Designing a Helical Minibinder for SUS1

The target is the transcription and mRNA export factor SUS1 from Agaricomycetes.

Target sequence: MPATTQSEIDTLYSQVHRRLVDSGEWDRISLSLKYKLNDEGWIDQLRGKSKEQARVMEPLSLRQLLELVEPSAQASVPETVKHQTLVLIRQFLEKQFDN

Starting binder sequence: MKEKKYEKLIKYLFIVLLIQAILLGVFYPLYKEKKKKRAKKGKKGKKKEKKEKKEIAKFLKEAIEVLEKEYEKAAEKFKKEANKN

Computed backbone of the complex, before any changes:
Amino acid sequence: MPATTQSEIDTLYSQVHRRLVDSGEWDRISLSLKYKLNDEGWIDQLRGKSKEQARVMEPLSLRQLLELVEPSAQASVPETVKHQTLVLIRQFLEKQFDN
Amino acid sequence: MKEKKYEKLIKYLFIVLLIQAILLGVFYPLYKEKKKKRAKKGKKGKKKEKKEKKEIAKFLKEAIEVLEKEYEKAAEKFKKEANKN
């Protein structure tokens, strides 16, 4: 029964994620994204917002904190950073599944 | 049509990367700052280092669970898109 959902996840999405991780590209793209977001001041801005929300949260819940800050965090990602990161992912996928 | 399918996959992978960046770039420093404030009472360096490693491991476990849930959400959306056609 549970294996059906797992099998569908393992078709394309899971394979791509595992190949990204196994090749080291996931880590490389993650680091690139982090540096670009930091350069734009996005990290500092979100840290301030997150600190305010976390101050009243006891015990600290990563899931709840993420739910509170994620909408504005996604909306504030600079378009250039988003585009550059999407290009990196696309280039990896084209090498894996091109042809 | 095939290019559209990969574009959605790329979008979902980006969302997971972004959430990872939030957890590691924003939440992890806040978690350490809050723990440092409580740990100021203890003074033994070796014992403090072992306790800090345990707290970092707990944070990483929670972060992985959050990422896996977001990964499953993205996979579910991708599956629904495939059934749409």
């Amino acid at each position: 029964m549970p294996a059906t959902t797992q099998s569908e996840i393992d078709t394309l999405y899971s394979q791509v994620h595992r190949r990204l991780v196994d090749s080291g590209e996931w880590d490389r793209i993650s680091l690139s994204l982090k540096y670009k977001l930091n350069d734009e001041g996005w990290i500092d801005q979100l840290r301030g917002k997150s600190k305010e929300q976390a101050r009243v949260m006891e015990p600290l819940s990563l899931r709840q904190l993420l739910e509170l800050v994620e909408p504005s965090a996604q909306a504030s990602v600079p378009e250039t950073v988003k585009h550059q990161t999407l290009v990196l992912i696309r280039q990896f996928l084209e090498k894996q599944f091109d042809n | 049509m095939k290019e559209k399918k990969y574009e959605k996959l790329i979008k979902y992978l980006f969302i997971v990367l972004l959430i990872q960046a939030i957890l590691l770039g924003v939440f992890y420093p806040l978690y350490k700052e809050k723990k440092k404030k409580r740990a100021k009472k203890g003074k033994k360096g070796k014992k403090k280092e072992k306790k800090e490693k345990k707290e970092i491991a707990k944070f990483l476990k929670e972060a992985i669970e959050v990422l896996e849930k977001e990964y499953e959400k993205a996979a579910e959306k991708f599956k629904k898109e495939a059934n749409k056609n």

Every structure and every effect on binding described here is computed by a predictive model rather than measured.

Trial 1 changes the binder's L to V at position 13. Carrying this edit, the binder is predicted to bind about as well as the starting design, which serves as the reference until an edit improves on it. The leucine, in the binder's first helix, lies against target Y13, L20 and I89. The shorter valine keeps only I89, while binder Q20 gains packing against target W26. Some shortening appears tolerable here.

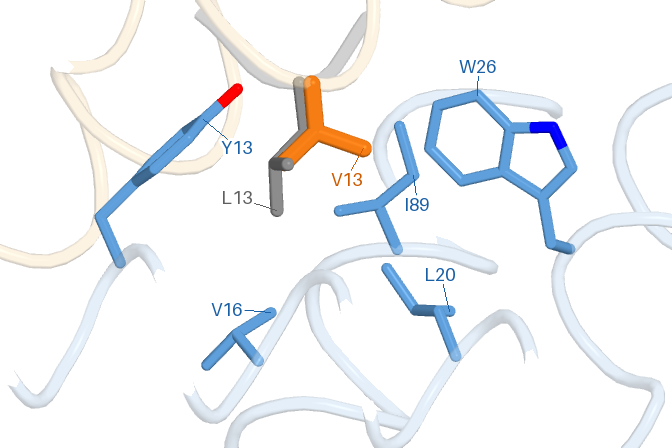
L to V at binder position 13, with the old side chain in gray, the new one in orange, and target residues including Y13, L20 and I89 in blue. The close-ups each come from a single predicted structure, whose polar contacts are dashed; the discussion ignores those that don't recur across predictions.

Trial 2 changes L to I at position 17, and predicted binding moves neither up nor down. Both side chains touch target W26 and S30, but isoleucine trades I89 for I29, and binder F14 loses target L33. The two isomers are similarly hydrophobic, which may explain the even exchange. The reference keeps leucine.

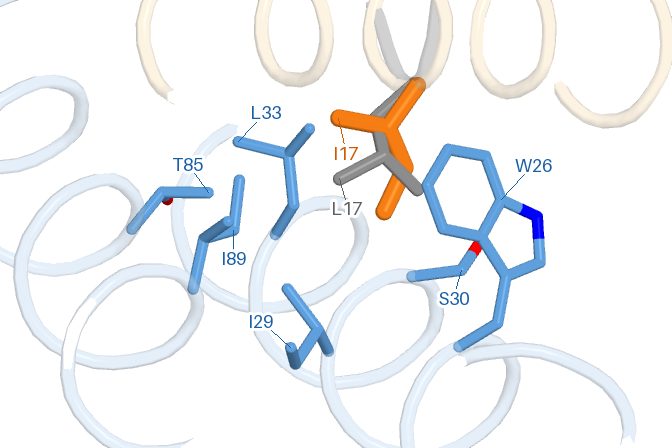
L to I at position 17, shown with target W26, I29, S30 and I89.

Trial 3 builds a variant with I to T at position 19. It is modelled as neither a stronger nor a weaker binder, and the edit is dropped. Isoleucine rests on target L66 and E70, whereas the smaller, more polar threonine retains only L66. Elsewhere, binder L17 gains target I29 and binder L9 loses target Y13 and V16. Position 19 seems not to require a large hydrophobic group.

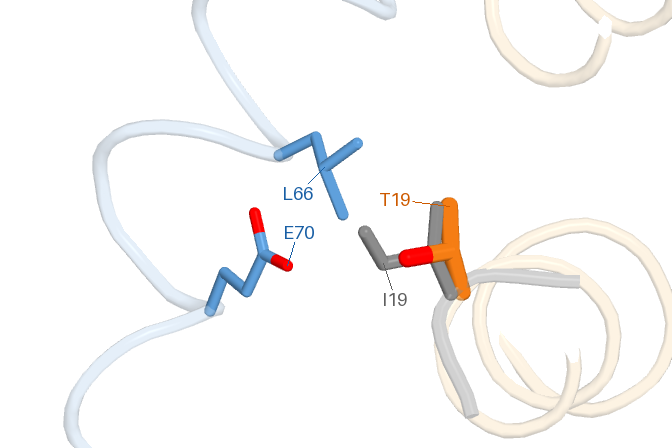
I to T at position 19, shown with target L66 and E70.

Trial 4 combines A to L at position 75 with F to I at position 78, both in the second helix. According to the model, the pair probably leaves affinity unchanged. L75 keeps the alanine's contact with target Y13 and extends to D10, while I78 meets target I9 and Y13 in place of L12. Redistributing hydrophobic bulk over this patch brings no evident net benefit, and neither edit is kept.

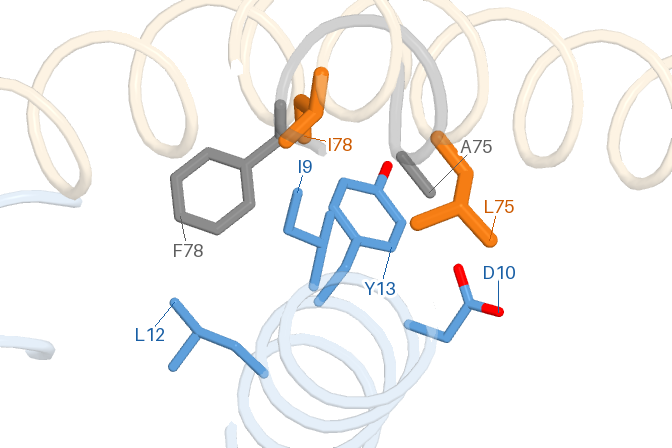
A to L at position 75 and F to I at position 78, shown with target I9, D10, L12 and Y13.

Trial 5 changes Y to K at position 71. With lysine, the binder is expected to bind much like the reference, which stays as it is. The tyrosine packs against target Y13 and H17 and hydrogen bonds to S14, whereas lysine only grazes Y13 and H17. Binder V66 and E70 pick up target L62 and L66, respectively. Either these gains compensate or the tyrosine contributes less than its contacts suggest.

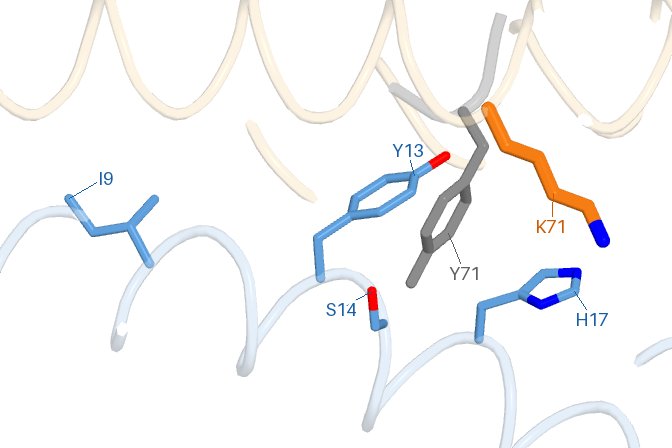
Y to K at position 71, shown with target Y13, S14 and H17.

Trial 6 pairs K to R at position 34 with Y to F at position 71. The computed effect on binding is flat, so both edits are set aside. Either basic residue at position 34 makes only glancing contact with target A54, M57 and L60. F71, lacking a hydroxyl, loses the bond to target S14 and sits against H17 and W26. Together with trial 5, this suggests that the hydrogen bond is dispensable.

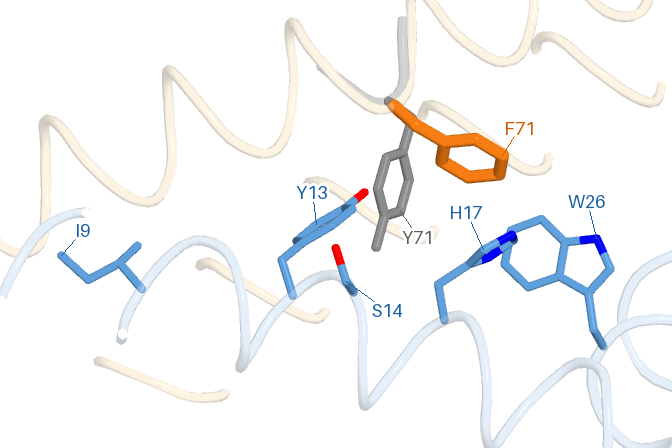
Y to F at position 71, shown with target Y13, S14, H17 and W26.

Trial 7 introduces K to L at position 5 and V to L at position 26. This variant is predicted to be the stronger binder and becomes the reference. K5 has no stable partner, but L5 settles against target L12. L26 keeps target I43 and L46 and exchanges R47 for W42, while nearby contacts rearrange. Both leucines meet nonpolar surface, a plausible source of the gain, although their separate shares are unknown.

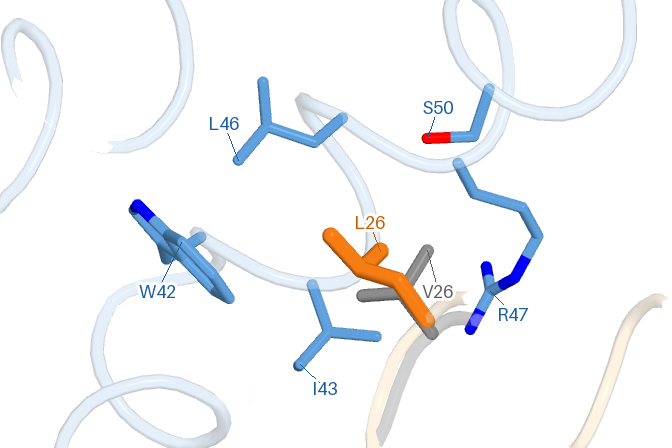
V to L at position 26, shown with target W42, I43, L46 and R47.

Trial 8 changes L to A at position 23 and F to S at position 27. In the model's estimate, these edits lower affinity sharply, and they are discarded. In the reference, L23 touches target L62, and F27 covers target L62, L65, L66 and V69. The variant cannot be placed reliably on the target, so its contacts are unknown. Removing both large side chains probably leaves this hydrophobic patch poorly covered.

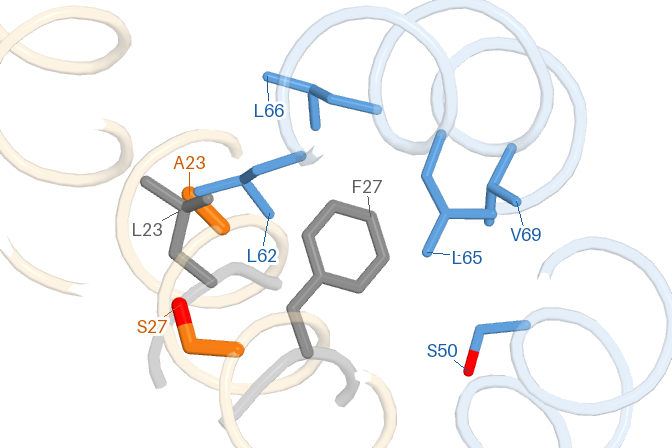
L to A at position 23 and F to S at position 27, shown with target L62, L65, L66 and V69.

Trial 9 changes I to N at position 19 and A to V at position 82. Carrying both, the binder is predicted to match the reference, and neither is adopted. N19 replaces packing against target L66 and E70 with a hydrogen bond to Q74. V82 touches target I9, as alanine does. As in trial 3, position 19 appears to accept a polar residue.

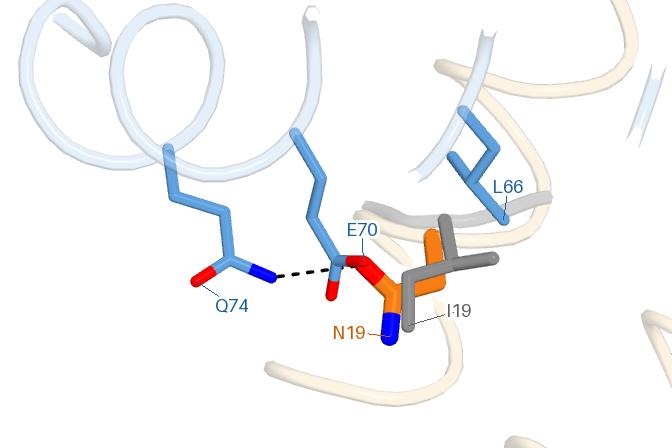
I to N at position 19, shown with target L66, E70 and Q74.

Trial 10 makes the edits L to A at position 13 and L to V at position 26. Predicted binding falls steeply, and the reference stands. A13 retains target I89 but loses Y13, and V26 returns from target W42 to R47. Binder L5 and L9 also lose target L12. Alanine may be too small where valine suffices, but the simultaneous reversal of an edit from trial 7 prevents assigning the loss to either position.

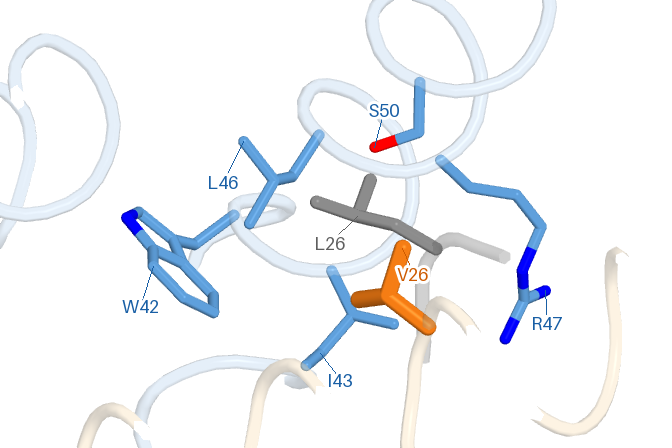
L to V at position 26, shown with target W42, I43, L46 and R47.

Trial 11 builds L to I at position 17 into the current reference. The variant is computed to be no stronger and no weaker, so leucine stays. Isoleucine again exchanges target I89 for I29 while keeping W26 and S30. Although binder L18 and L26 both lose target W42, the agreement with trial 2 suggests that either isomer serves.

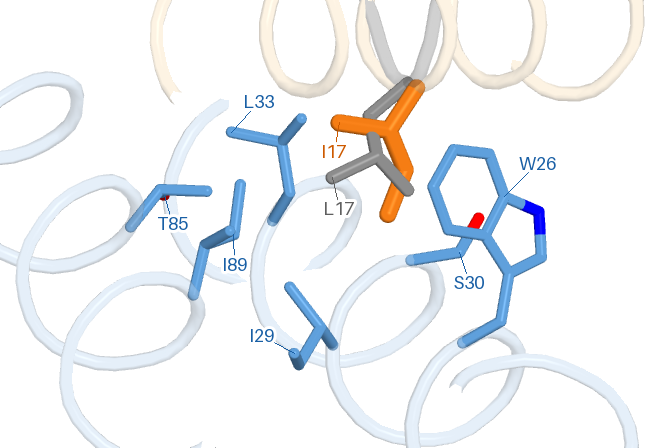
L to I at position 17, shown with target W26, I29, S30 and I89.

Trial 12 changes F to W at position 78. The model indicates that this edit probably weakens affinity severely, and it is not retained. Phenylalanine here touches target Y13, and tryptophan adds I9 and L12. However, binder L5 and L9 lose target L12, and binder Y6 loses target L93. The larger ring may crowd the first helix away from its partners, so an edited residue can gain contacts while the interface as a whole suffers.

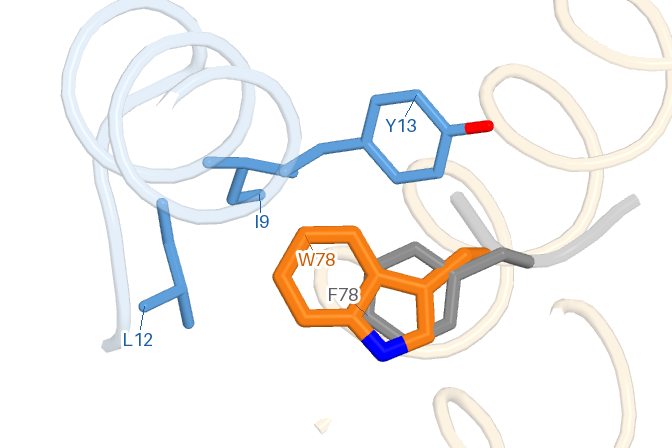
F to W at position 78, shown with target I9, L12 and Y13.

Trial 13 changes G to I at position 25. With isoleucine, the binder is predicted to bind better than the reference and replaces it. Glycine scarcely reaches target I43, whereas isoleucine packs against I43, L46 and R47. Binder I22 and L30 also gain target L46 and L65, respectively, though some other contacts lapse. The new side chain probably fills vacant space, and replacing flexible glycine may also steady the helix.

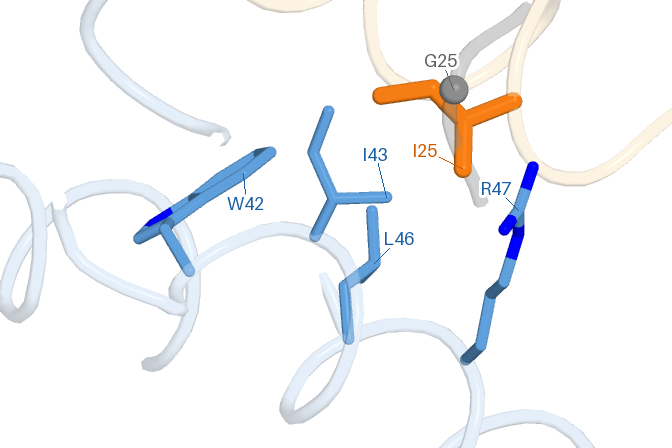
G to I at position 25, shown with target I43, L46 and R47.

Trial 14 combines L to Y at position 17, K to W at position 37 and A to M at position 75. Expected binding drops a long way, and none of the edits is kept. In the reference, L17 lies against target W26, S30 and I89, K37 hydrogen bonds to the backbone of target A54, R55 and M57, and A75 touches target Y13. The model finds no dependable arrangement for the variant. Tyrosine may be too bulky, and tryptophan cannot reproduce lysine's bonding, but the cause is unresolved.

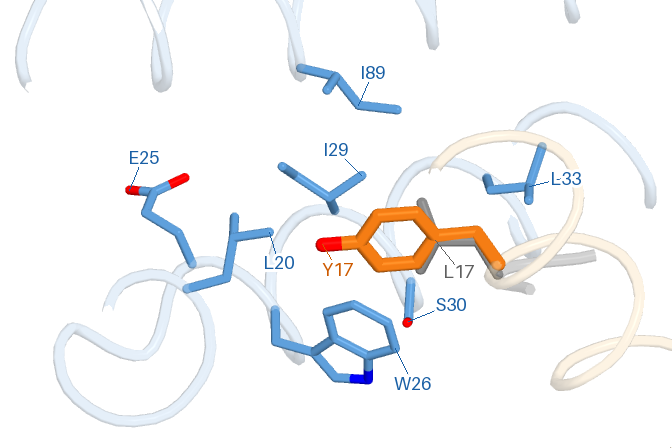
L to Y at position 17, shown with target W26, I29, S30 and I89.

Trial 15 builds a variant with L to S at position 13, F to M at position 14 and K to I at position 69. It is predicted to be a far weaker binder and is discarded. Before the edits, L13 contacts target Y13, H17, W26 and I89, F14 contacts target L33, K82, T85 and L86, and K69 sits near the like charge of target R63. Afterward, the binder's placement is too uncertain to interpret. A small polar serine and the loss of an aromatic ring could both undermine hydrophobic packing, outweighing any relief of charge repulsion.

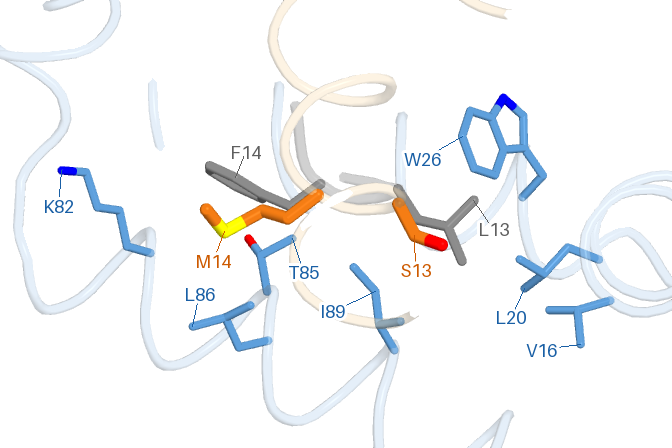
L to S at position 13 and F to M at position 14, shown with target W26, K82, T85, L86 and I89.

Trial 16 changes A to I at position 21, P to V at position 29 and K to R at position 37. By the model's account, these edits probably raise affinity, and the variant becomes the reference. Neither A21 nor P29 has a steady partner, but I21 reaches target L33 and K34, and V29 reaches target S50 and K51. R37 preserves the backbone hydrogen bonds to target A54, R55 and M57, adds a salt bridge to E58 and packs against L60. Removing proline may also favor a regular helix. Any of the edits could contribute.

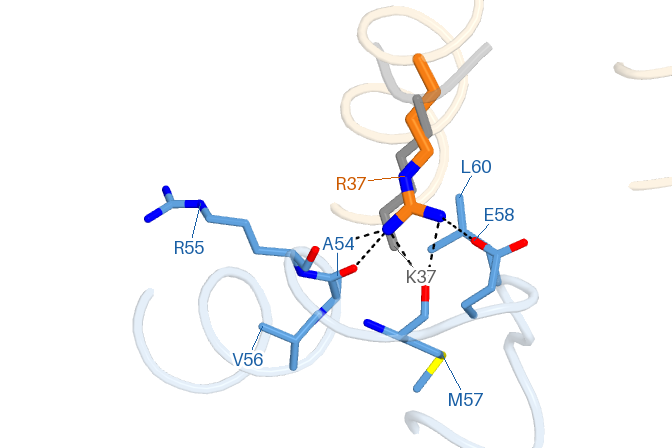
K to R at position 37, shown with target A54, R55, M57, E58 and L60.

Trial 17 changes N to L at position 83. Carrying leucine, the binder is predicted to bind far worse than the reference, so asparagine stays. N83 hydrogen bonds to target Q6, whereas leucine cannot and instead touches I9. Binder Y71 also loses its backbone hydrogen bond to target Y13, while gaining a hydrogen bond to H17. The polar contact may help position the end of the second helix, although these changes do not fully explain so large a loss.

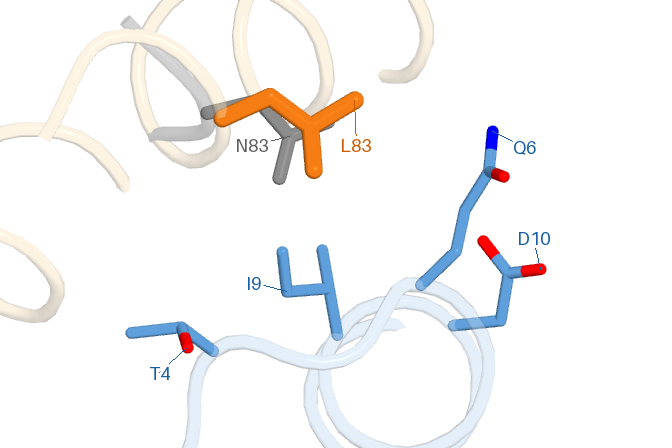
N to L at position 83, shown with target Q6 and I9.

Trial 18 changes I to L at position 10. Predicted binding declines, and the edit is dropped. Isoleucine fits against target L86, I89, R90 and L93, and leucine keeps all but L86. Because the two are isomers, shape is the likely cause, with branching close to the backbone apparently mattering more here than at position 17.

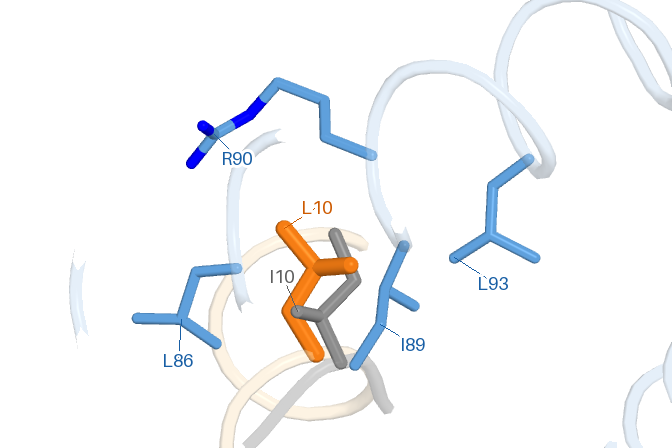
I to L at position 10, shown with target L86, I89, R90 and L93.

The best design is the reference from trial 16, which is predicted to bind far better than the starting design and has a confidently modelled interface. It carries K to L at position 5, A to I at position 21, G to I at position 25, V to L at position 26, P to V at position 29 and K to R at position 37.

Final binder sequence: MKEKLYEKLIKYLFIVLLIQIILLILFYVLYKEKKKRRAKKGKKGKKKEKKEKKEIAKFLKEAIEVLEKEYEKAAEKFKKEANKN

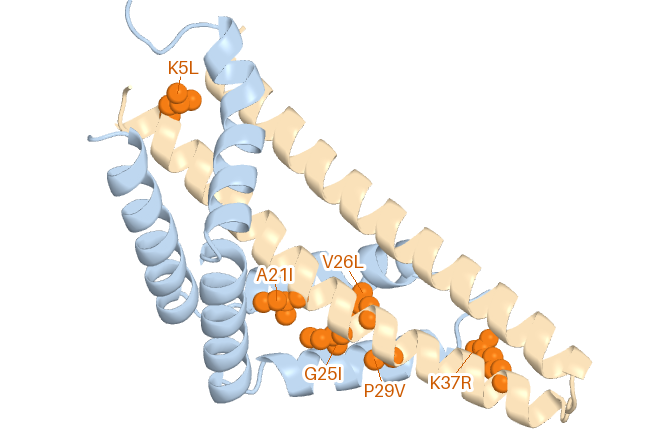
The final complex, with the target in pale blue, the binder in pale orange and the side chains that differ from the start as orange spheres.

For this target, the predictions favor a long first helix with a nearly continuous hydrophobic face. At its beginning, binder L5 and L9 cover target L12, I10 fits against target L86, I89 and L93, and L13, F14 and L17 occupy the surface that includes target W26, L33 and I89. Farther along, they favor aliphatic side chains at binder positions 21, 22, 25 and 29, facing target L33, W42, I43, L46 and S50. Binder L23, L26 and L30 cover the patch formed by target L62, L65, L66 and V69, where L26 takes over much of F27's earlier role. Position 25 gives the clearest evidence for added packing, since its edit is tested alone.

Polar groups are favored toward the ends of the interface, with binder E7 paired with target R90, R37 engaging target E58 and the nearby backbone, and N83 bonding to target Q6. Binder positions 19 and 71 appear tolerant. The predictions argue against leucine at position 10 or 83, tryptophan at position 78, and shrinking positions 23 and 27 together. With less certainty, because those edits come in combinations, they also discourage very small residues at position 13 and large aromatic ones at positions 17 and 37.